# Nanobody variants against a DUF484 protein

The target is a DUF484 domain-containing protein from Alphaproteobacteria.

Target sequence: MTDFTTQPGAAPDAMDRAMLRQMLIENPYWVREDAELLSHIAGASAAEGVADLGFVVREKLLREVRTLKQRQRAIADHARNNLALLARTQAFVLSLMECDDLDALDYMLAWEAPAALGVEKVRLFLEGATPMIVSESIHACGYGLADELLGDENDFTGACAPRTSRTLYGSEMGSHALCRIEAAGRNGLLALAANEADQFHTGQGTEILNFTARAIERLLDRWLSET

The binder is a nanobody of 119 residues.

Starting sequence: EVQLVESGGGVVQPGGSLRLSCAASGSTSGISAMYWYRQAAGIERELIATIMKNGDSRYVDSVKGRFTISRDNSENTMYLQMNSLRAEDTGLYYCAATVKKGKLYVRYWGQGTLVTVSS

Co-folded model of the target and the binder:
């Protein structure tokens, strides 16, 4: 407790600097409510080229408060944006329930789904239906496409390889999200594509994608399983 | 079998108008959604408008407000009214239709009609 070197040669040696520090920590009002002492501490550092302790601490705390407020604001903004996306997705899925057939679903996937889901393109692939389902957003494909792209996983988010992009979307996309579809005895794939390479990334939450995929499965079961 | 025949293409000045028609013949009872596509030189065919059996329609942004798609289900004919034409609207315009045959959906294509916008 002898290493307080910031003010060497101070007159009162009767009191250990460590003890004084502890007393001030325990009794912060001694300094905080003494305007004359606080003024001397603040003024002394400016006059002697020594850092003003009150000013330095206050500036550091104000910077930390600004940083914390900025982080809090960013978290709130992200939460608001996520809630808005969820609300749009819920409204979109409710609109899907009004679809009467596969043509209505294709129309919704081509014209409504991209805006609702915040992506450039939405595609639905159904394995083994070639050439019998040919539309703008709903495509027949060969067996094994979903297993080739997803392996054992239910979904994928990440960068889109150029060859895969041309095969799935007919153009080059930066990133995409894929989700397995199983409906009416068929395997398939729901694909969302974005122009930006970093819009979809590994480890991203897929709850909205999966909810949408499950809703589409229910519609397909209704239309393709019965009649 | 459904056959689609486009008509109404031609040469027009910028700012002018054209009306394209697409007449469907054959086994037309299953016709559902109908489409207009456009293909400019050196570019892949692009969808520009869709019209559903109930009349719901959508357009790509580049033609929205200038083009109007419509259909007459009793005549199995679809139309594209093209107003305020621009040089970039030049291309081959294709009609397409989705036909439901039982549980199957089959798309048929027309042969295309040429639209040229030049001053």
């Amino acid at each position: 407790m002898t290493d307080f070197t910031t003010q060497p040669g101070a007159a009162p040696d009767a009191m250990d600097r460590a003890m004084l520090r502890q007393m001030l920590i325990e009794n912060p009002y001694w300094v905080r409510e003494d305007a004359e002492l606080l003024s001397h501490i603040a003024g002394a550092s400016a006059a002697e080229g020594v850092a003003d302790l009150g000013f330095v601490v206050r500036e550091k705390l104000l910077r930390e408060v600004r940083t914390l407020k900025q982080r809090q604001r960013a978290i709130a903004d992200h939460a608001r944006n996520n809630l808005a996306l969820l609300a749009r997705t819920q409204a979109f899925v409710l609109s899907l329930m009004e679809c009467d057939d596969l043509d209505a679903l294709d129309y919704m996937l081509a014209w409504e789904a991209p805006a609702a889901l915040g992506v450039e393109k939405v595609r639905l692939f159904l394995e083994g239906a070639t050439p019998m389902i040919v539309s703008e957003s709903i495509h027949a494909c060969g067996y094994g496409l979903a297993d080739e792209l997803l392996g054992d996983e239910n979904d994928f988010t990440g960068a889109c390889a150029p060859r895969t992009s041309r095969t799935l979307y007919g153009s080059e996309m930066g990133s995409h999200a894929l989700c397995r579809i199983e409906a009416a005895g068929r395997n398939g794939l729901l694909a969302l594509a974005a122009n930006e390479a970093d819009q979809f990334h590994t480890g991203q939450g897929t709850e909205i994608l999966n909810f949408t995929a499950r809703a589409i499965e229910r519609l397909l079961d209704r239309w393709l399983s019965e009649t | 079998e459904v056959q689609l025949v486009e008509s109404g293409g031609g040469v027009v000045q910028p700012g002018g108008s054209l009306r394209l028609s697409c007449a469907a013949s054959g086994s037309t009872s299953g016709i559902s959604a109908m489409y207009w596509y456009r293909q400019a030189a050196g570019i892949e065919r692009e969808l520009i408008a869709t019209i559903m059996k109930n009349g719901d329609s959508r357009y790509v942004d580049s033609v929205k407000g200038r083009f109007t798609i419509s259909r007459d289900n009793s005549e199995n004919t679809m139309y594209l009214q093209m107003n305020s034409l621009r040089a970039e609207d030049t291309g081959l315009y294709y009609c397409a239709a989705t036909v439901k045959k039982g549980k199957l959906y089959v798309r048929y294509w027309g042969q295309g009609t040429l639209v040229t916008v030049s001053s």

The site on the target combines a helical surface, including L102, D103, Y107, W111 and E112, with a loop running from M132 to E136. Numbering is sequential along each chain and follows no antibody scheme.

All structures and binding outcomes here are computed predictions, not measurements. Each mutant is built on, and ranked against, the best design so far, called the template. Mutations are always in the binder.

## Y to S at position 35

Y35, in CDR1, only grazes target D106. With serine there, the complex is predicted to form less readily, and the template stays. The mutant has no reliable pose to inspect, but the ring may fill space or support the binder's own structure.

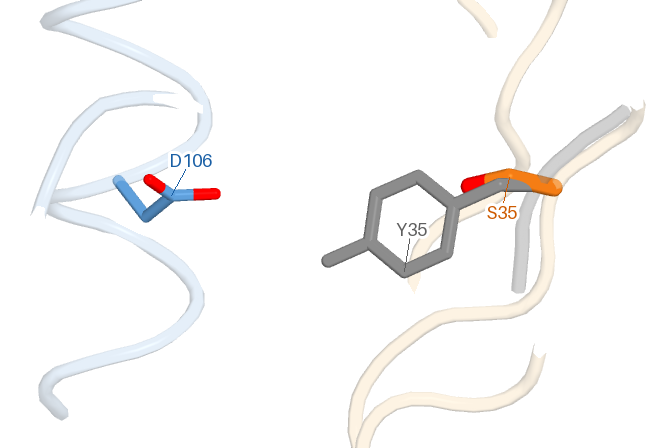
Y (gray) to S (orange) at position 35, overlaid on the template's pose, with target D106 (blue). Only one of the repeated predictions is pictured each time, with dashes for its possible hydrogen bonds; the text counts only contacts that most of the models share.

## D to E at 56, S to T at 57, Y to S at 105

In CDR2, D56 brushes target Y107, and the S57 backbone hydrogen-bonds to it. In CDR3, Y105 rests against target L102 and D103 and shares a backbone hydrogen bond with M132.

Modeling suggests that the binder loses affinity, so the mutations are dropped. Without a dependable pose, their effects cannot be separated.

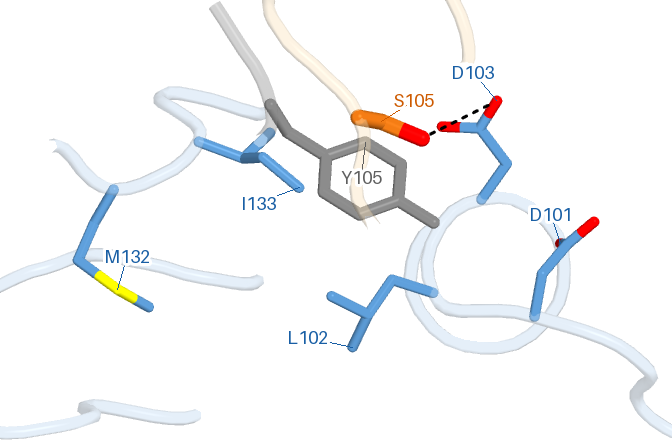
Y to S at position 105, with target L102, D103 and M132.

## Y to R at position 105

Here Y105, the neighbor of target L102 and D103, changes alone. The predicted effect is to reduce binding, and the template stays. No clear pose emerges, though in this version of CDR3 a ring may suit the target's leucine better than a charged chain does.

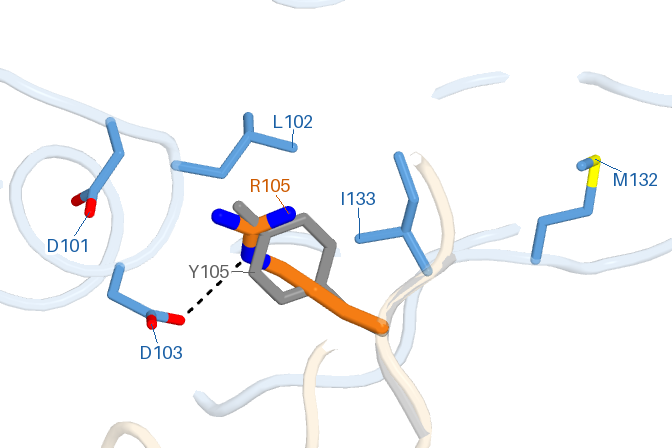
Y to R at position 105, with target L102, D103 and M132.

## S to G at 32, V to E at 106

S32, in CDR1, hydrogen-bonds to target D103, while V106 skims target M132. The computed effect is strongly favorable for binding, and this mutant becomes the template.

G32 now has only a faint contact with target D103, as does E106 with I133. These contacts do not explain the gain, and either mutation could be responsible.

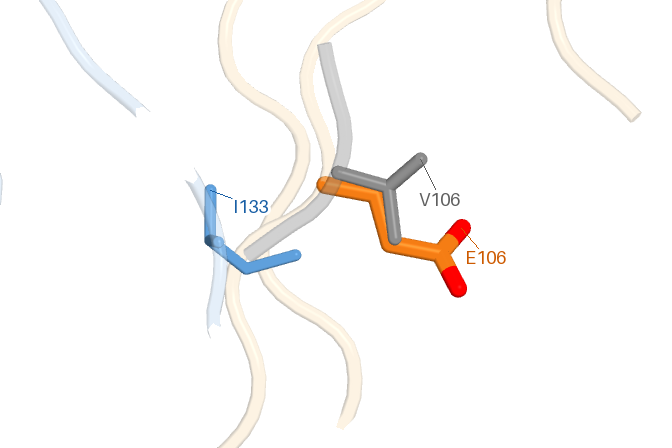
V to E at position 106, with target I133.

## R to Y at 58, E to Y at 106

R58, in CDR2, lies against target Y107 and W111 and forms a salt bridge with E112. E106 just reaches target I133.

This variant is expected to leave the binder far less able to bind, and it is set aside. Two charges disappear together, with no trustworthy pose to show whether either matters.

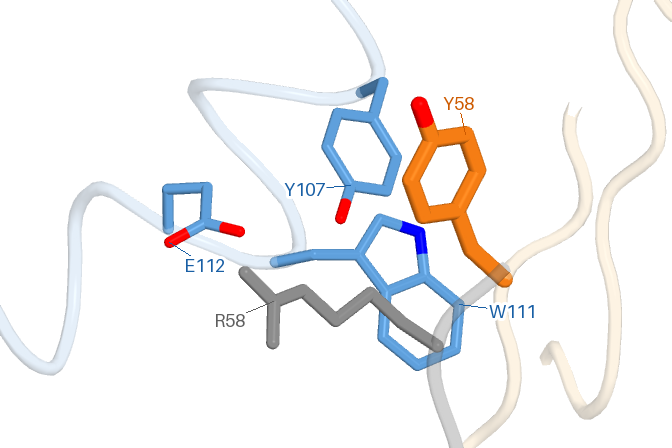
R to Y at position 58, with target Y107, W111 and E112.

## R to H at 58, Y to S at 105

R58 bridges to target E112. Y105 sits against target L102 and D103, with its backbone now bonded to that of I133. Once both mutations are introduced, the modeled interaction weakens sharply, so the template stays.

H58 keeps the contacts with target Y107 and W111 but loses the salt bridge, and S105 makes only glancing contacts. New hydrogen bonds from binder K103 and R107, to target T227 and V134 respectively, apparently do not compensate.

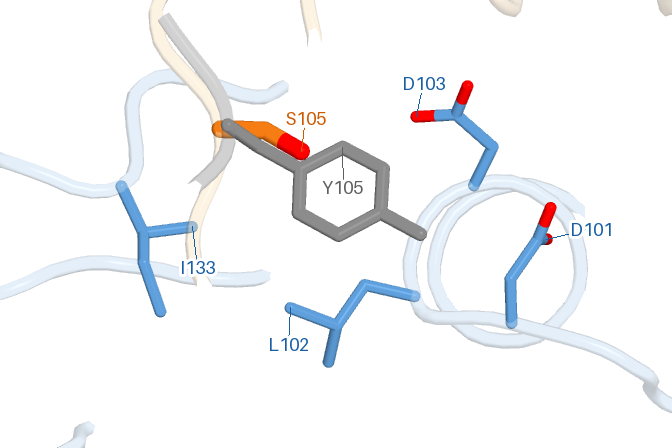
Y to S at position 105, with target L102, D103 and I133.

## R to L at position 107

Binder R107 leans on target V134 and S135 and hydrogen-bonds to the S135 backbone. With leucine, the complex is predicted to form more readily, and the mutation is carried forward.

L107 keeps both neighbors without that hydrogen bond, and binder L104 gains a contact with target L224. A compact nonpolar side chain probably fits beside V134 better than a charged one, which is costly to shield from water.

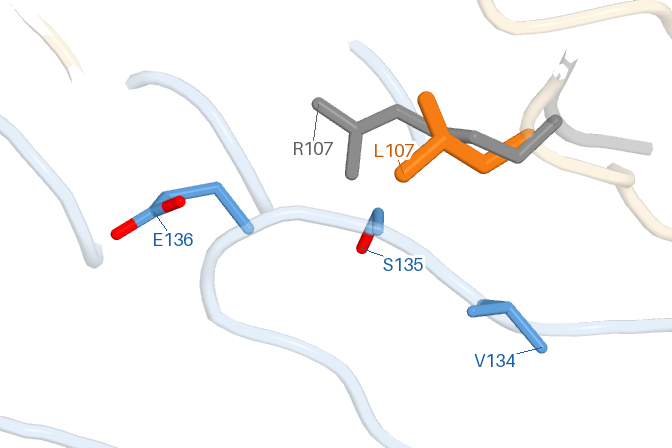
R to L at position 107, with target V134, S135 and E136.

## R to Y at 58, E to H at 106

R58 still meets target Y107, W111 and E112, while E106 lightly touches target P131, M132 and V134. Modeling suggests a large loss of affinity, and the template stays. There is no reliable pose to explain it, though the result echoes the earlier mutant at these two positions.

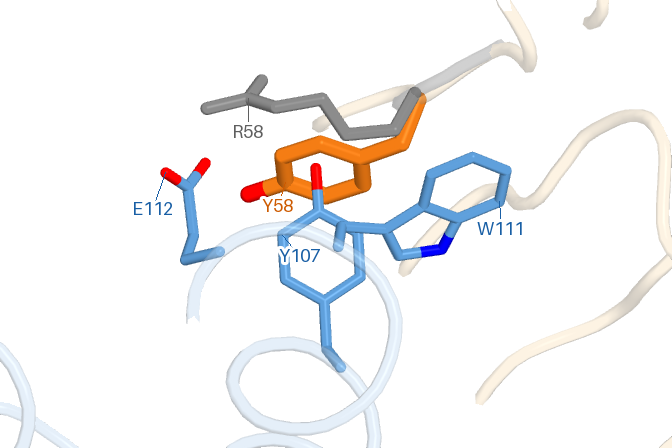
R to Y at position 58, overlaid on the template's pose, with target Y107, W111 and E112.

## T to W at 50, R to L at 58

T50 and R58 both press against target Y107 and W111. The threonine also hydrogen-bonds to W111, and the arginine pairs with E112.

What the mutations do, in the prediction, is greatly reduce binding, so neither is kept. The pose is uncertain, but tryptophan may be too bulky for the space threonine occupies.

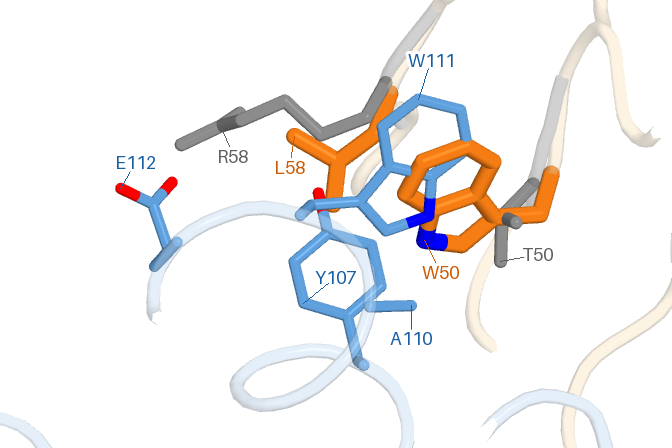
T to W at position 50 and R to L at position 58, overlaid on the template's pose, with target Y107, W111 and E112.

## R to Y at 58, L to Y at 104

R58 lies on the target's Y107 and W111, and L104 nestles against its I133 and L224. The computed effect is strongly unfavorable, and the template stays. No convincing pose results. The larger ring at 104 might crowd a nonpolar contact, but its share of the loss is unknown.

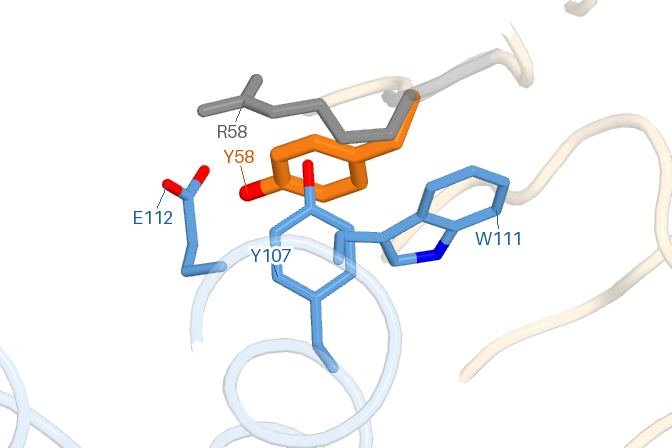
R to Y at position 58, overlaid on the template's pose, with target Y107, W111 and E112.

## M to N at 52, Y to V at 105, E to V at 106

M52 contacts target D103 and Y107, Y105 contacts L102 and D103, and E106 skims the target's loop. This variant is predicted to be much less able to bind and is dropped. Shorter side chains at 52 and 105 could leave gaps around D103, although no dependable pose confirms it.

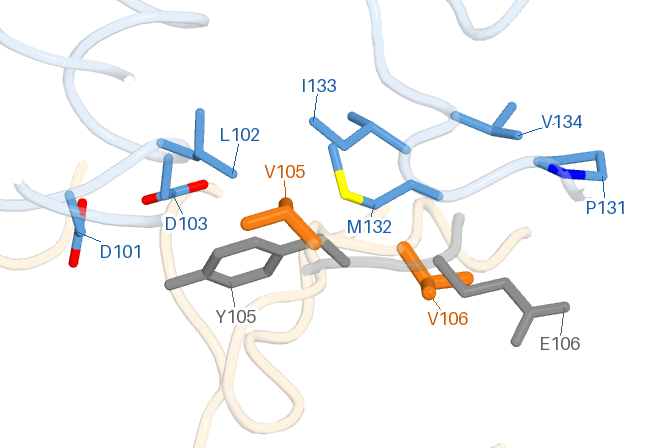
Y to V at position 105 and E to V at position 106, with target L102, D103 and P131 to V134.

## A to N at 33, R to Y at 58

A33 touches target D103 and bonds to it through its own backbone, while R58 pairs with target E112. Once the mutations are in, the modeled interaction weakens, and the template stays.

N33 adds a hydrogen bond to the D103 backbone, and Y58 keeps the aromatic contacts without the salt bridge. Binder T50 and S57 lose contacts with target Y107, as does M52 with D103, suggesting that CDR2 sits less snugly.

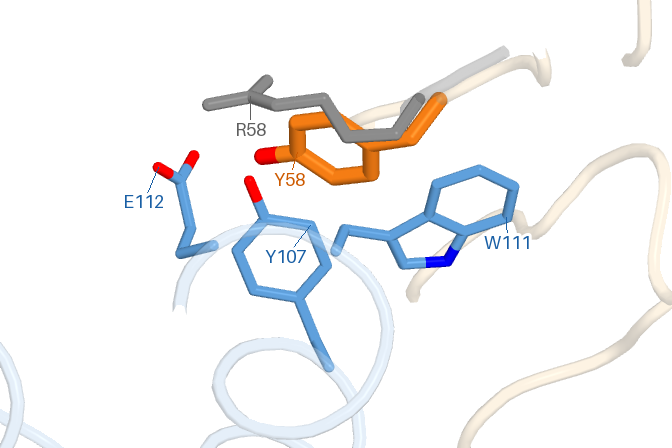
R to Y at position 58, with target Y107, W111 and E112.

## A to H at 33, Y to H at 105

A33 and Y105 both contact target D103, and Y105 also reaches L102. With two histidines, the complex is predicted to form far less readily, so neither is kept.

H33 meets target D103 and Y107 but loses alanine's backbone bond. H105 hydrogen-bonds to target D103, M132 and V134. However, the same CDR2 contacts vanish as in the previous mutant, so a larger residue at 33 may displace that loop.

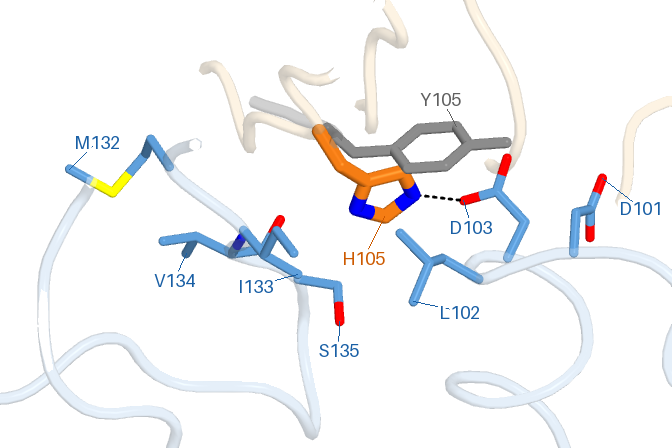
Y to H at position 105, with target L102, D103 and M132 to S135.

## K to P at 100, Y to S at 105, E to R at 106

K100 has no lasting target contact, Y105 rests on target L102 and D103, and E106 grazes the target's loop. Modeling suggests that the binder gains affinity, and this becomes the template.

P100 makes no steady contact either, S105 touches only lightly, and A33 loses its backbone bond to target D103. But R106 and binder K101 now lie against target M132, and L104 gains target L102 and V134. CDR3 may resettle so that L104 takes over part of the tyrosine's role, though no single mutation can be credited.

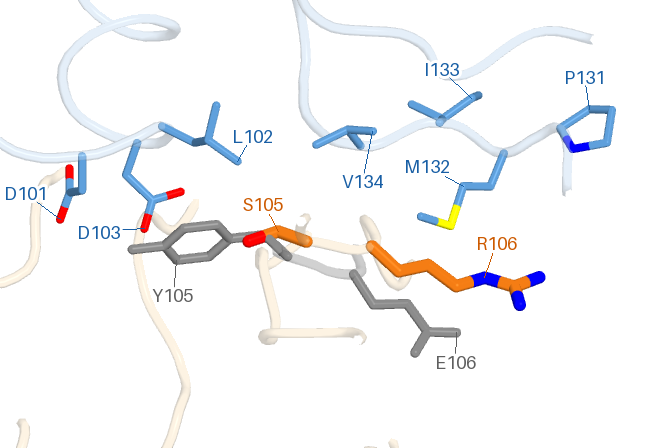
Y to S at position 105 and E to R at position 106, with target L102, D103 and P131 to V134.

## R to P at position 58

R58, against target Y107, W111 and E112, now changes alone. The predicted effect is to leave binding about as it was, and the template stays.

P58 still contacts both aromatic rings. The salt bridge goes, and binder T50 and S57 lose contacts with target Y107 while D56 gains one. Those lost interactions seem dispensable in this template, so they may not explain the earlier losses by themselves.

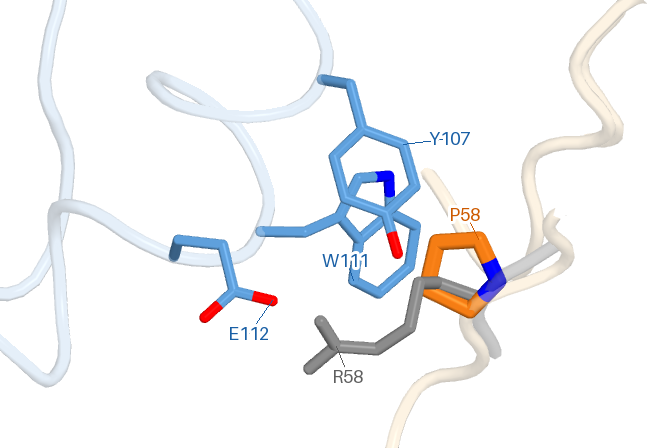
R to P at position 58, with target Y107, W111 and E112.

## The top-ranked design

The best design carries G32, P100, S105, R106 and L107. It is predicted to bind far better than the start, with a confidently modeled interface.

Final sequence: EVQLVESGGGVVQPGGSLRLSCAASGSTSGIGAMYWYRQAAGIERELIATIMKNGDSRYVDSVKGRFTISRDNSENTMYLQMNSLRAEDTGLYYCAATVPKGKLSRLYWGQGTLVTVSS

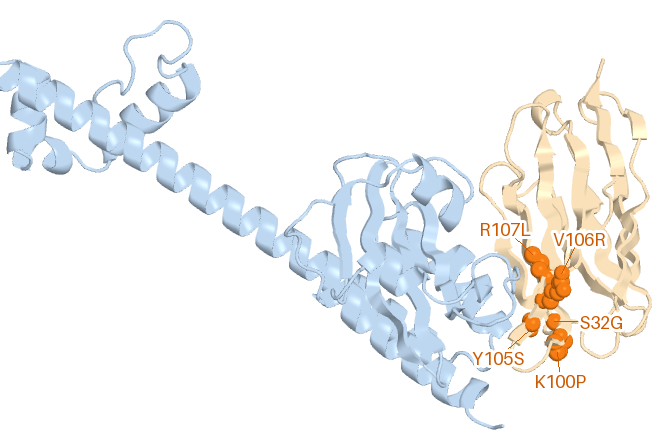
The final complex, with the target pale blue, the binder pale orange and side chains that differ from the start as orange spheres.

## What this target wants

On the helical surface, the predictions favor covering target Y107 and W111 with binder L47, T50, M52, R58 and V60: mostly nonpolar surface, plus a small hydrogen-bonding residue at 50. Arginine or proline serves at 58. Tyrosine, histidine and leucine there appear only in lower-ranked mutants, always alongside other mutations. Hydroxyl-bearing binder residues Y35, Y37 and T98 hydrogen-bond to the target's acidic D106, E136 and D103, respectively.

Along the target's loop, the predictions favor leucines at binder positions 104 and 107, the latter backed by a single-mutation gain and by backbone pairing with target I133 and V134 in the final design. Position 105 depends on context: tyrosine outranks arginine at the start, and serine is part of a gain only together with P100 and R106.

The predictions disfavor shrinking Y35 to serine. Less certainly, since these mutations never occur alone, they also disfavor added bulk at 33, 50 or 104.